Editing a nanobody against an HPF/RaiA family protein

A tryptophan, offering its broad aromatic ring from a β-strand, is the landmark of this site on an HPF/RaiA family ribosome-associated protein from Actinomycetes. The binder was a 115-residue nanobody. All structures and binding outcomes here were computed, and none was tested by experiment.

Target sequence: MSGTEIGPTGTLEERLRLGVGFAAADRLRVLGALSALAPHLSGWEHDQVDLEVSLKDTGGTDQKVTLQAWLAGRAHLVATSHERDLDHALADVRKDLIRQIEGERSRREPRERRKTRKRTT

Starting nanobody: QVQLVESGGGLVQAGGSLRLSCAASGFTVSLKSAAWYRQAPGKEREWVAAIMGASGSIKYADSVKGRFTISRDNAKNTVYLQMNSLKPEDTAVYYCYVYDDEYYWGQGTQVTVSA

Structure prediction before any mutation:
Amino acid sequence: MSGTEIGPTGTLEERLRLGVGFAAADRLRVLGALSALAPHLSGWEHDQVDLEVSLKDTGGTDQKVTLQAWLAGRAHLVATSHERDLDHALADVRKDLIRQIEGERSRREPRERRKTRKRTT
Amino acid sequence: QVQLVESGGGLVQAGGSLRLSCAASGFTVSLKSAAWYRQAPGKEREWVAAIMGASGSIKYADSVKGRFTISRDNAKNTVYLQMNSLKPEDTAVYYCYVYDDEYYWGQGTQVTVSA
Repeated sequence: MSGTEIGPTGTLEERLRLGVGFAAADRLRVLGALSALAPHLSGWEHDQVDLEVSLKDTGGTDQKVTLQAWLAGRAHLVATSHERDLDHALADVRKDLIRQIEGERSRREPRERRKTRKRTT
Repeated sequence: QVQLVESGGGLVQAGGSLRLSCAASGFTVSLKSAAWYRQAPGKEREWVAAIMGASGSIKYADSVKGRFTISRDNAKNTVYLQMNSLKPEDTAVYYCYVYDDEYYWGQGTQVTVSA
């Protein structure tokens, strides 16, 4: 079953792309860590979802995992984590993206630039 | 220092065409997520068209499918929106958006479509 139906190959498996910083061998690890995201994508057809996960500065002091999502009718969703443990970082971005999908209805506009969030909390 | 500058807006009759440009400086648009948004007076900014990061996957809002085309010219470091078959309801300020570790917005360019 390709397209829109619930089956063994779900939207997450078909639409997740590994970006910079992840190798093809990482795919099963990443899919496993992001698996709880899958039920939250059920409101869209497979071709209405694009997901990309990337890893910057692998092993370094500025390491960052970024999970990006374009969902039809929604704003560009971005979740990031600076956790050094890659599995923890993947869990962070998964949880953050789920919160964005389920919570806010700013469906047509991404977040404004966030200069103060990193410094004031 | 990142800057996005939109140009190409203007007044056009219904059925006409415009091409918007978004020139980036301070970073490259290659492999970055980019989009066009628009805001009509008294309304919230709404998404129009997008290109996903490295994959280059393209999506459009239903209201513009078949009429608008988003593209990215890496050599000119510019994102485009070709708008054909324009309608009065397309009247808005159009904003370029690029994500590159931060959310970046241009200043906007006015598009006005007269009947």

Residues are numbered sequentially along each chain, without an antibody scheme. At the start, binder A35, W47, A50 and M52 lay against that tryptophan, target W70. CDR2 ran beside target D50 and E52, while CDR3 reached target H76, V78, K56 and K64. Each step edited the best design so far, called the parent.

Step 1. The predicted effect of A34→S + K59→M on binding was an improvement. In CDR2, K59 had formed a salt bridge with target D50 and a hydrogen bond to the D47 backbone, but sat near the like charge of R15. Methionine instead packed against target Q48, V49, D50, W70 and A72, plausibly a better use of this spot. CDR1 position 34 only grazed target W70 before and after. The edits could not be separated here, and both were carried forward.

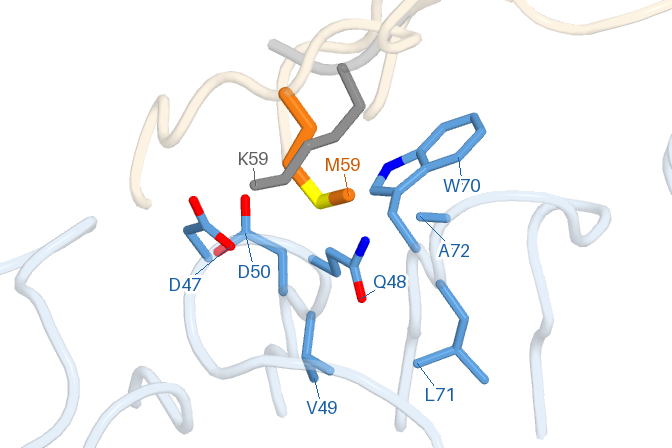
K59→M near target Q48, V49, D50 and W70, with the old side chain in gray, the new one in orange and target residues in blue. Each close-up shows one of several predicted models, with close polar atoms joined by dashes; the text counts only contacts that most of the models share.

Step 2. The binder was altered by M59→K + Y103→E, and its predicted grip loosened greatly. Lysine returned to the vicinity of target R15 and gave up packing on V49, W70 and A72. In CDR3, Y103 had rested on target P110 and E112, whereas glutamate only brushed H76. Either edit could have contributed, and the parent stayed.

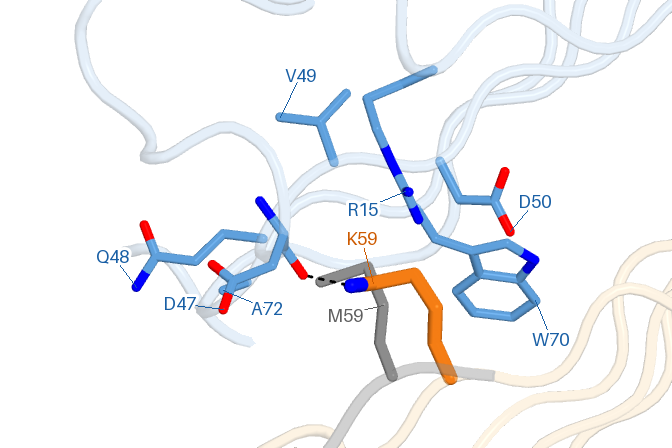
M59→K near target R15, D47, D50 and W70.

Step 3. Y99→S in CDR3 sharply weakened predicted binding. The tyrosine had lain against target H76 and V78, and with serine the nanobody could not be placed reliably. A short polar side chain presumably could not cover the surface that the ring had.

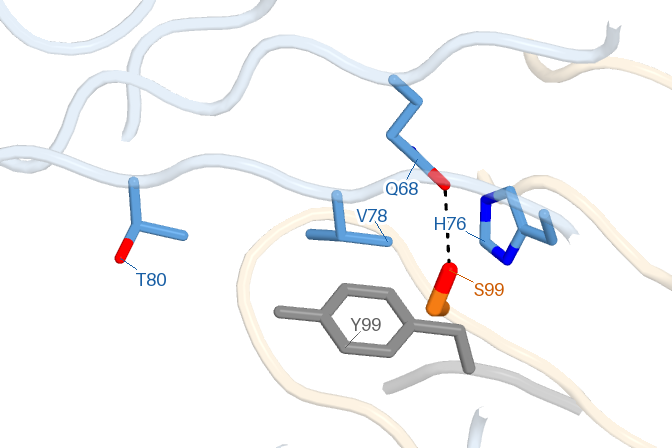
Y99→S beside target Q68, H76 and V78.

Step 4. A35→I + G53→N was predicted to be highly unfavorable. A35 in CDR1 had packed on target W70, and G53 in CDR2 had just grazed target E52. The variant had no trustworthy binding position. Both edits added bulk, so crowding was a possible cause at either place.

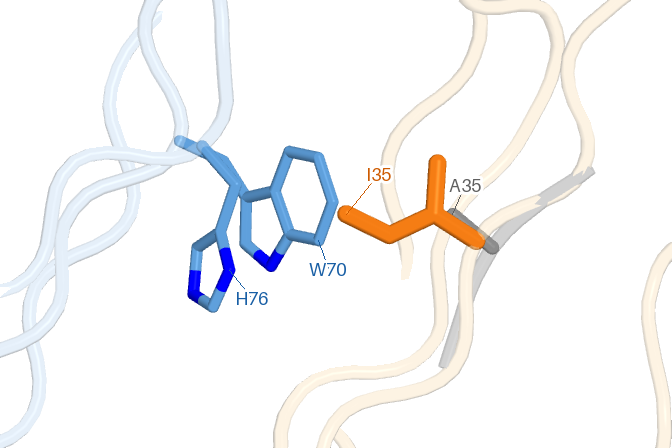
A35→I near target W70 and H76, with the variant laid onto the parent's pose.

Step 5. The effect of Y103→K was a gain in predicted binding. This CDR3 position exchanged packing on target P110 and E112, near the C-terminus, for a hydrogen bond to the backbone of target H76. A long, flexible donor that reached the loop beside the main site apparently served better than the ring. This variant became the parent.

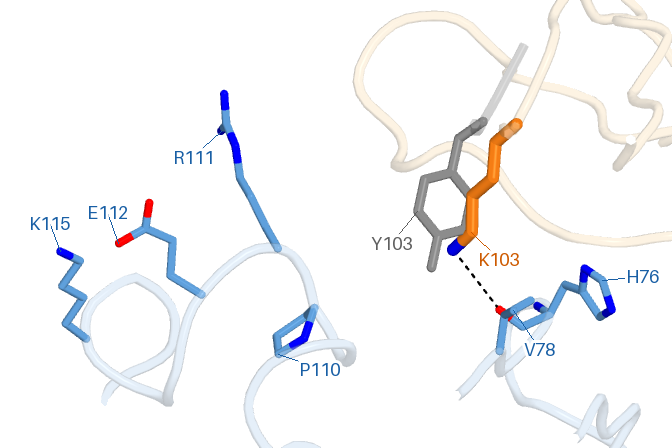
Y103→K with target H76, P110 and E112.

Step 6. D101→E altered CDR3 and left the modelled grip about as it was. Both acids formed salt bridges with target K56 and K64, whose flexible side chains could probably accommodate the extra length. The parent kept D101.

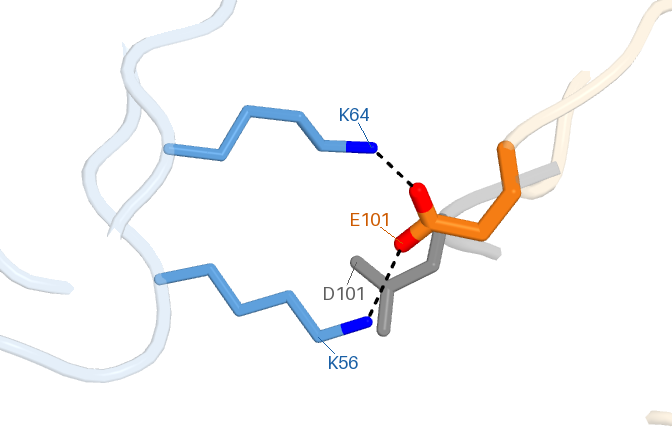
D101→E with target K56 and K64.

Step 7. G53→M in CDR2 greatly weakened predicted binding. Methionine packed on target E52, which glycine had hardly reached, but the nanobody shifted and neighboring binder M52 lost its packing on target L51, E52 and Q68. The new contact seems to have come at the expense of the loop's fit, and the edit was dropped.

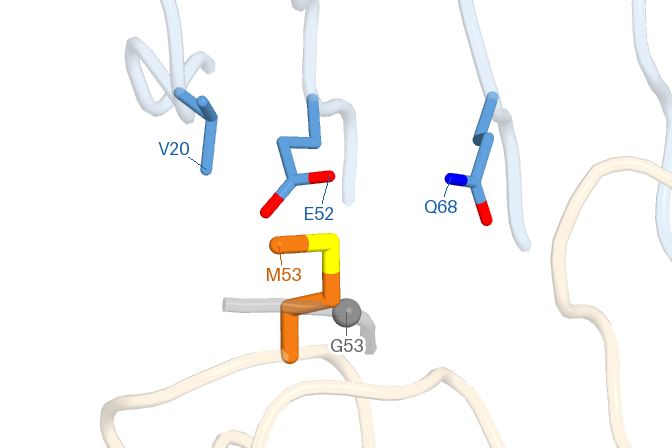
G53→M near target V20, E52 and Q68.

Step 8. A35→V was strongly unfavorable in the prediction. Alanine had packed on target W70, whereas valine left the complex without a dependable arrangement. With no second edit involved, this suggested that even a small branched side chain was too much beside the ring.

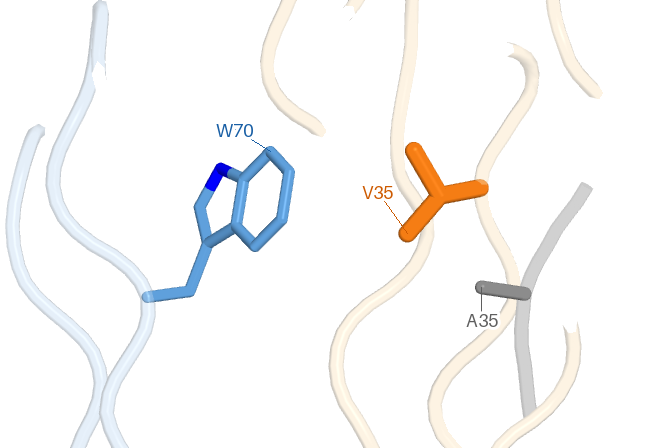
A35→V beside target W70.

Step 9. The effect of Y99→Q was a large reduction in predicted binding. In this parent the tyrosine lay across target Q68, H76 and V78, and the glutamine variant could not be positioned with confidence. Glutamine reaches farther than serine, but it too lacks a broad aromatic face, the likely requirement here.

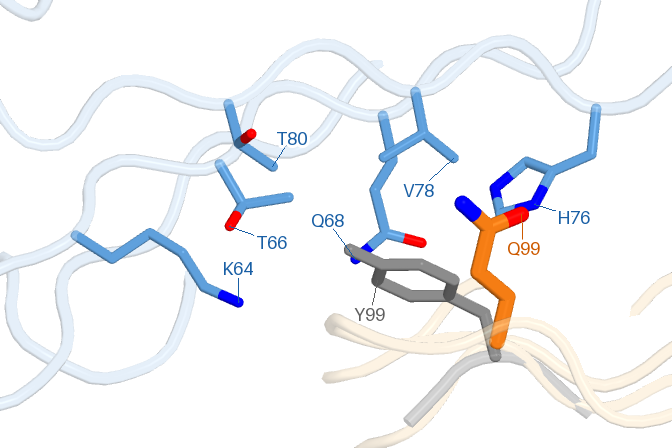
Y99→Q near target Q68, H76 and V78, with the variant overlaid on the parent's pose.

Step 10. With A50→I in CDR2, the predicted grip tightened. Both residues packed on target W70, and the larger hydrocarbon probably filled the space beside it more fully. The gain came even though binder M52 lost contact with target A69, and binder M59 with target A72. This variant became the parent.

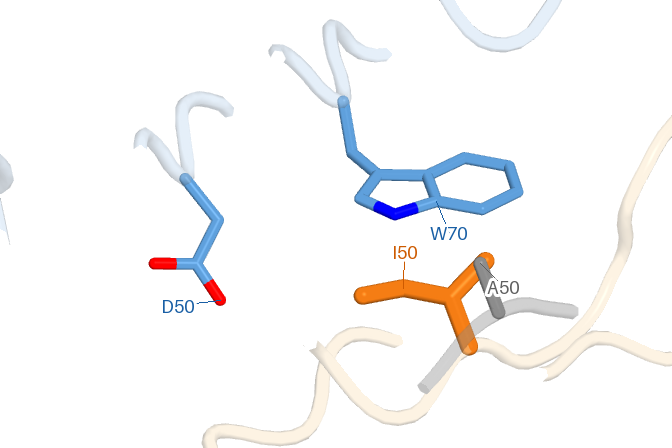
Binder edit A50→I beside target D50 and W70.

Step 11. A35→M in CDR1 severely weakened predicted binding. As with isoleucine and valine, no reliable complex emerged once the alanine against target W70 was replaced. Methionine is unbranched and flexible, so size seemed to be the common problem. The same tryptophan thus appeared to leave room at binder position 50 but very little at 35.

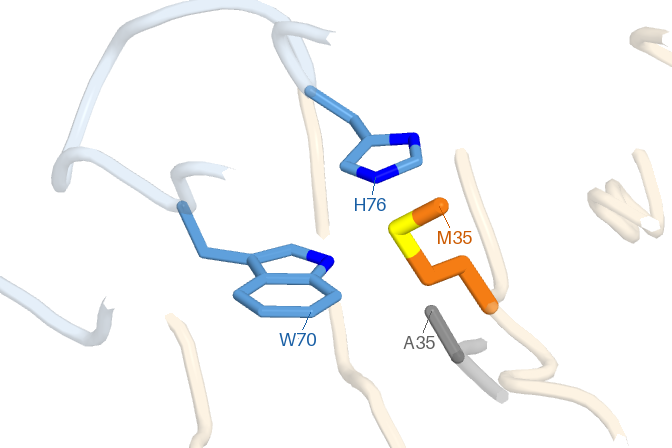
A35→M near target W70 and H76.

Step 12. I50→V was roughly neutral for predicted binding. Valine still packed on target W70, suggesting that either branched hydrophobic side chain covered enough of the ring. The parent retained isoleucine.

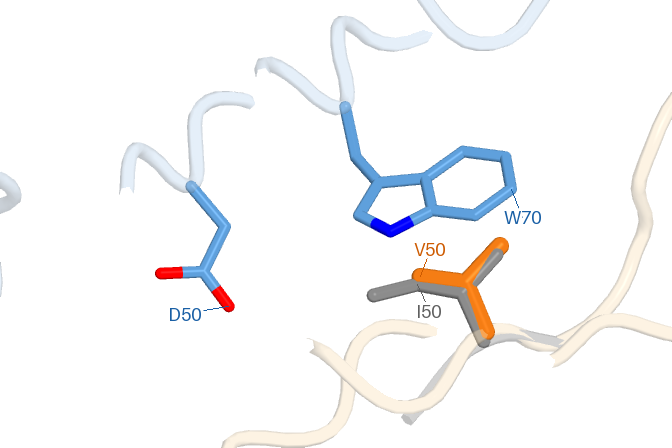
Binder edit I50→V beside target D50 and W70.

Step 13. The effect of D100→N on computed binding was negligible. This CDR3 aspartate had only skimmed target K56, and asparagine made no consistent contact. Its charge apparently added little from the rim of the interface, and the parent was unchanged.

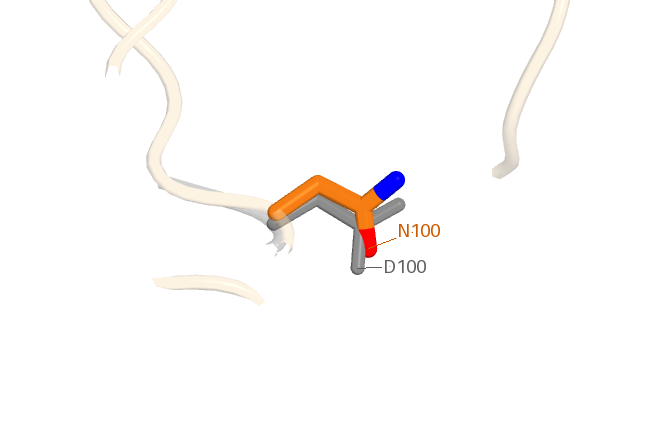
D100→N with the old binder laid onto the new pose and no target residue close enough to be drawn.

Step 14. The current parent was altered by Y99→S, and its predicted grip loosened greatly. Serine merely brushed target H76, where tyrosine had covered Q68, H76 and V78. Binder D100 gained a salt bridge with target K56, but neither that nor the edits adopted since step 3 made up for the missing ring.

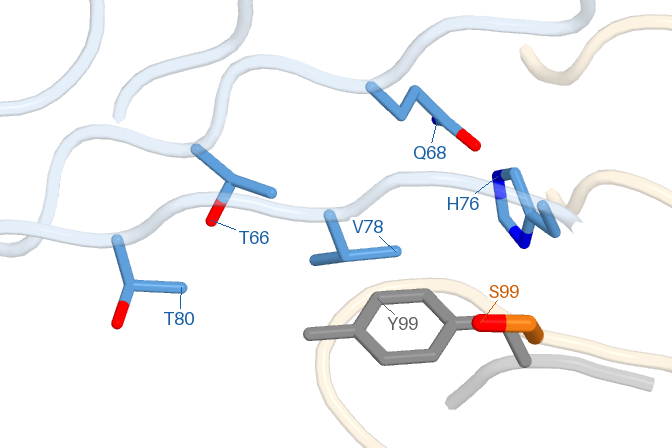
Y99→S near target Q68, H76 and V78.

Step 15. M59→K, this time alone, greatly weakened predicted binding. Lysine regained its salt bridge with target D50 and its hydrogen bond to the D47 backbone, but lost methionine's packing on Q48, V49 and W70. Binder framework residues Y37 and W47 also lost hydrogen bonds to the backbone of target H76 and R74, respectively, although binder E44 paired with R74. This isolated position 59 and supported the inference that nonpolar packing mattered more there than an ion pair.

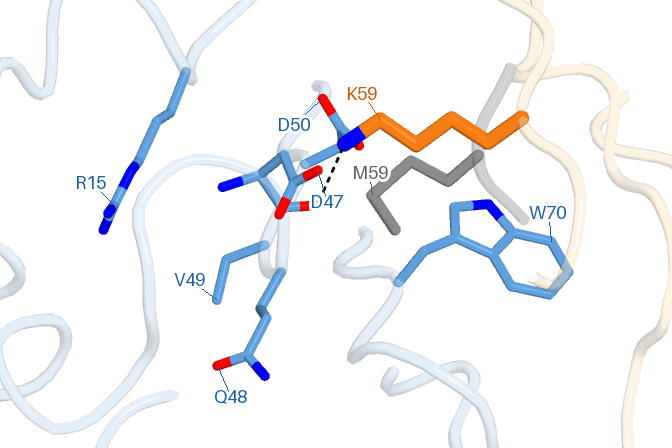
M59→K among target R15, D47, V49, D50 and W70.

Step 16. I50→Y + D101→S was very unfavorable in the model. Tyrosine kept contact with target W70 and hydrogen-bonded to target D50, but binder M59 came away from target V49 and D50, and binder M52 from target Q68. Serine replaced the salt bridges to target K56 and K64 with a hydrogen bond to K64. Crowding, lost charge or both could have explained the result.

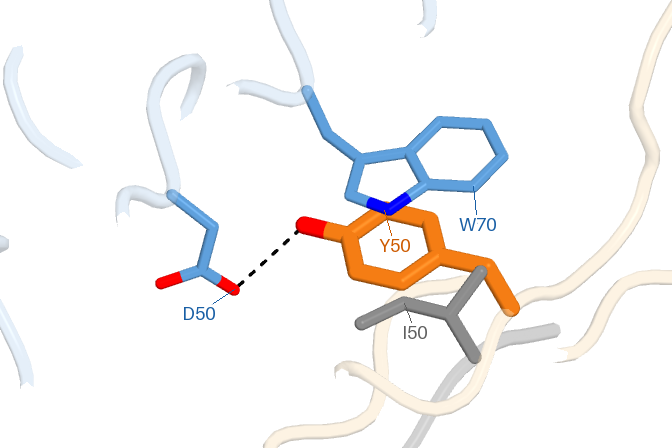
Binder edit I50→Y beside target D50 and W70.

Step 17. The effect of S33→R in CDR1 was a steep fall in predicted binding. Serine's hydrogen bond to target Q68 gave way to a salt bridge with target E52, and binder S57 gained a hydrogen bond to target R17. However, binder W47 lost its contacts with target W70 and the R74 backbone, and binder M52 left target L51. The long arginine probably unsettled the surrounding fit.

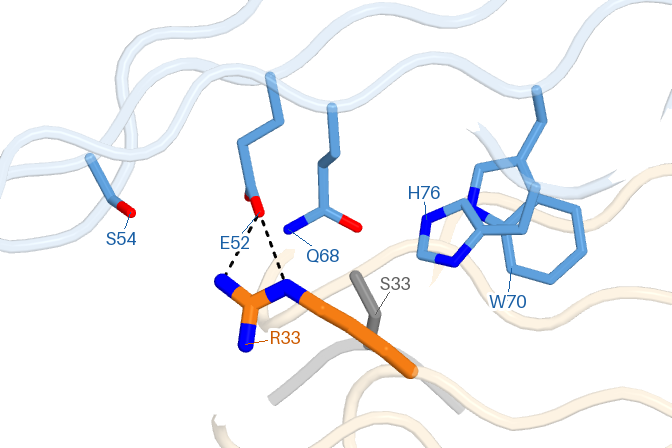
S33→R near target E52, Q68 and W70.

Step 18. With G53→F in CDR2, the predicted grip became far looser. The ring only grazed target V20 and E52, while binder M52 lost target Q68, as it had in step 7. The loop may have needed glycine's small size or its backbone freedom.

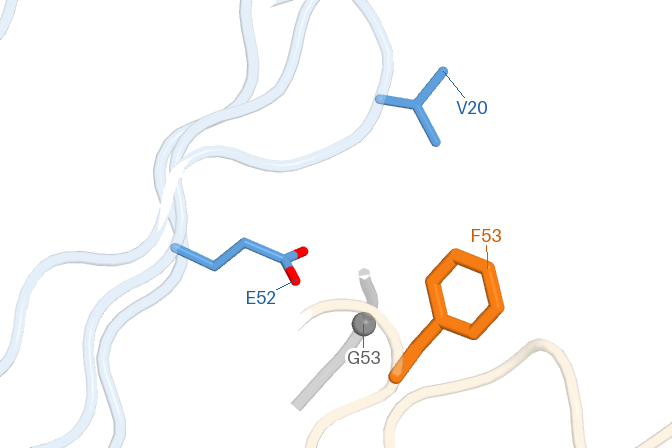
G53→F near target V20 and E52.

Step 19. S33→R + I58→F greatly weakened predicted binding. Arginine again traded the hydrogen bond to target Q68 for a salt bridge with target E52. Binder W47 lost target W70, and binder M52 lost target L51 and E52. In CDR2, I58 had scarcely reached target D50, and phenylalanine found no stable contact. The arginine had caused a large loss alone, so the role of phenylalanine remained unclear.

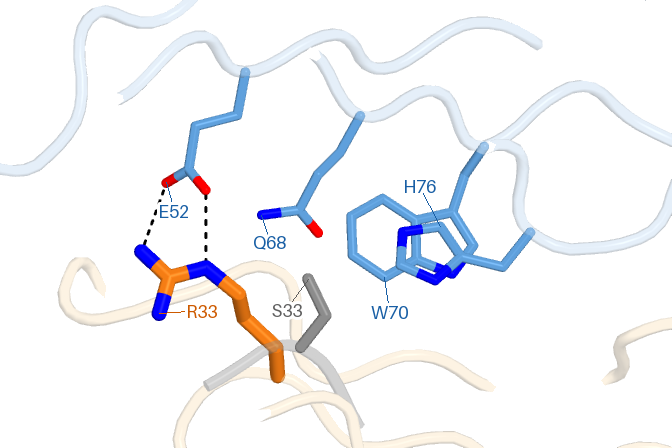
S33→R with target E52, Q68, W70 and H76.

The best design came from step 10 and carried A34→S + A50→I + K59→M + Y103→K. Its interface was modelled with confidence, and its predicted binding was far better than that of the starting nanobody.

Final nanobody: QVQLVESGGGLVQAGGSLRLSCAASGFTVSLKSSAWYRQAPGKEREWVAIIMGASGSIMYADSVKGRFTISRDNAKNTVYLQMNSLKPEDTAVYYCYVYDDEKYWGQGTQVTVSA

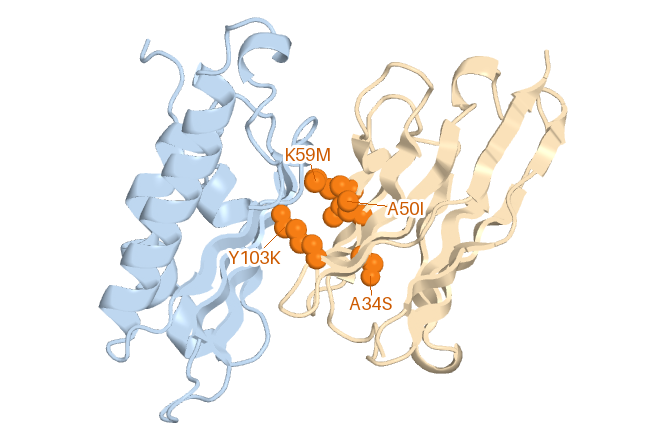
The final complex, with the target in pale blue, the binder in pale orange and side chains that differ from the start as orange spheres.

For this target, the predictions favor a close, largely nonpolar fit around W70. On the binder, that means a small alanine at 35, isoleucine or valine at 50 and methionine at 59, alongside the untested Y37, W47, M52 and Y97. They also favor tyrosine at binder position 99 across target Q68, H76 and V78, and glycine at 53.

Polar contacts border this core. The favored design has S33 bonding to target Q68, K103 reaching the target H76 backbone, and an acid of either length at 101 facing target K56 and K64. Binder position 100 tolerated losing its charge, and S34 was never assessed alone.

The predictions argue against bulk at binder positions 35 and 53, serine or glutamine at 99, arginine at 33 and lysine at 59. Those last two each formed a salt bridge and still did far worse in the model, so a new ion pair should be weighed against the packing it displaces.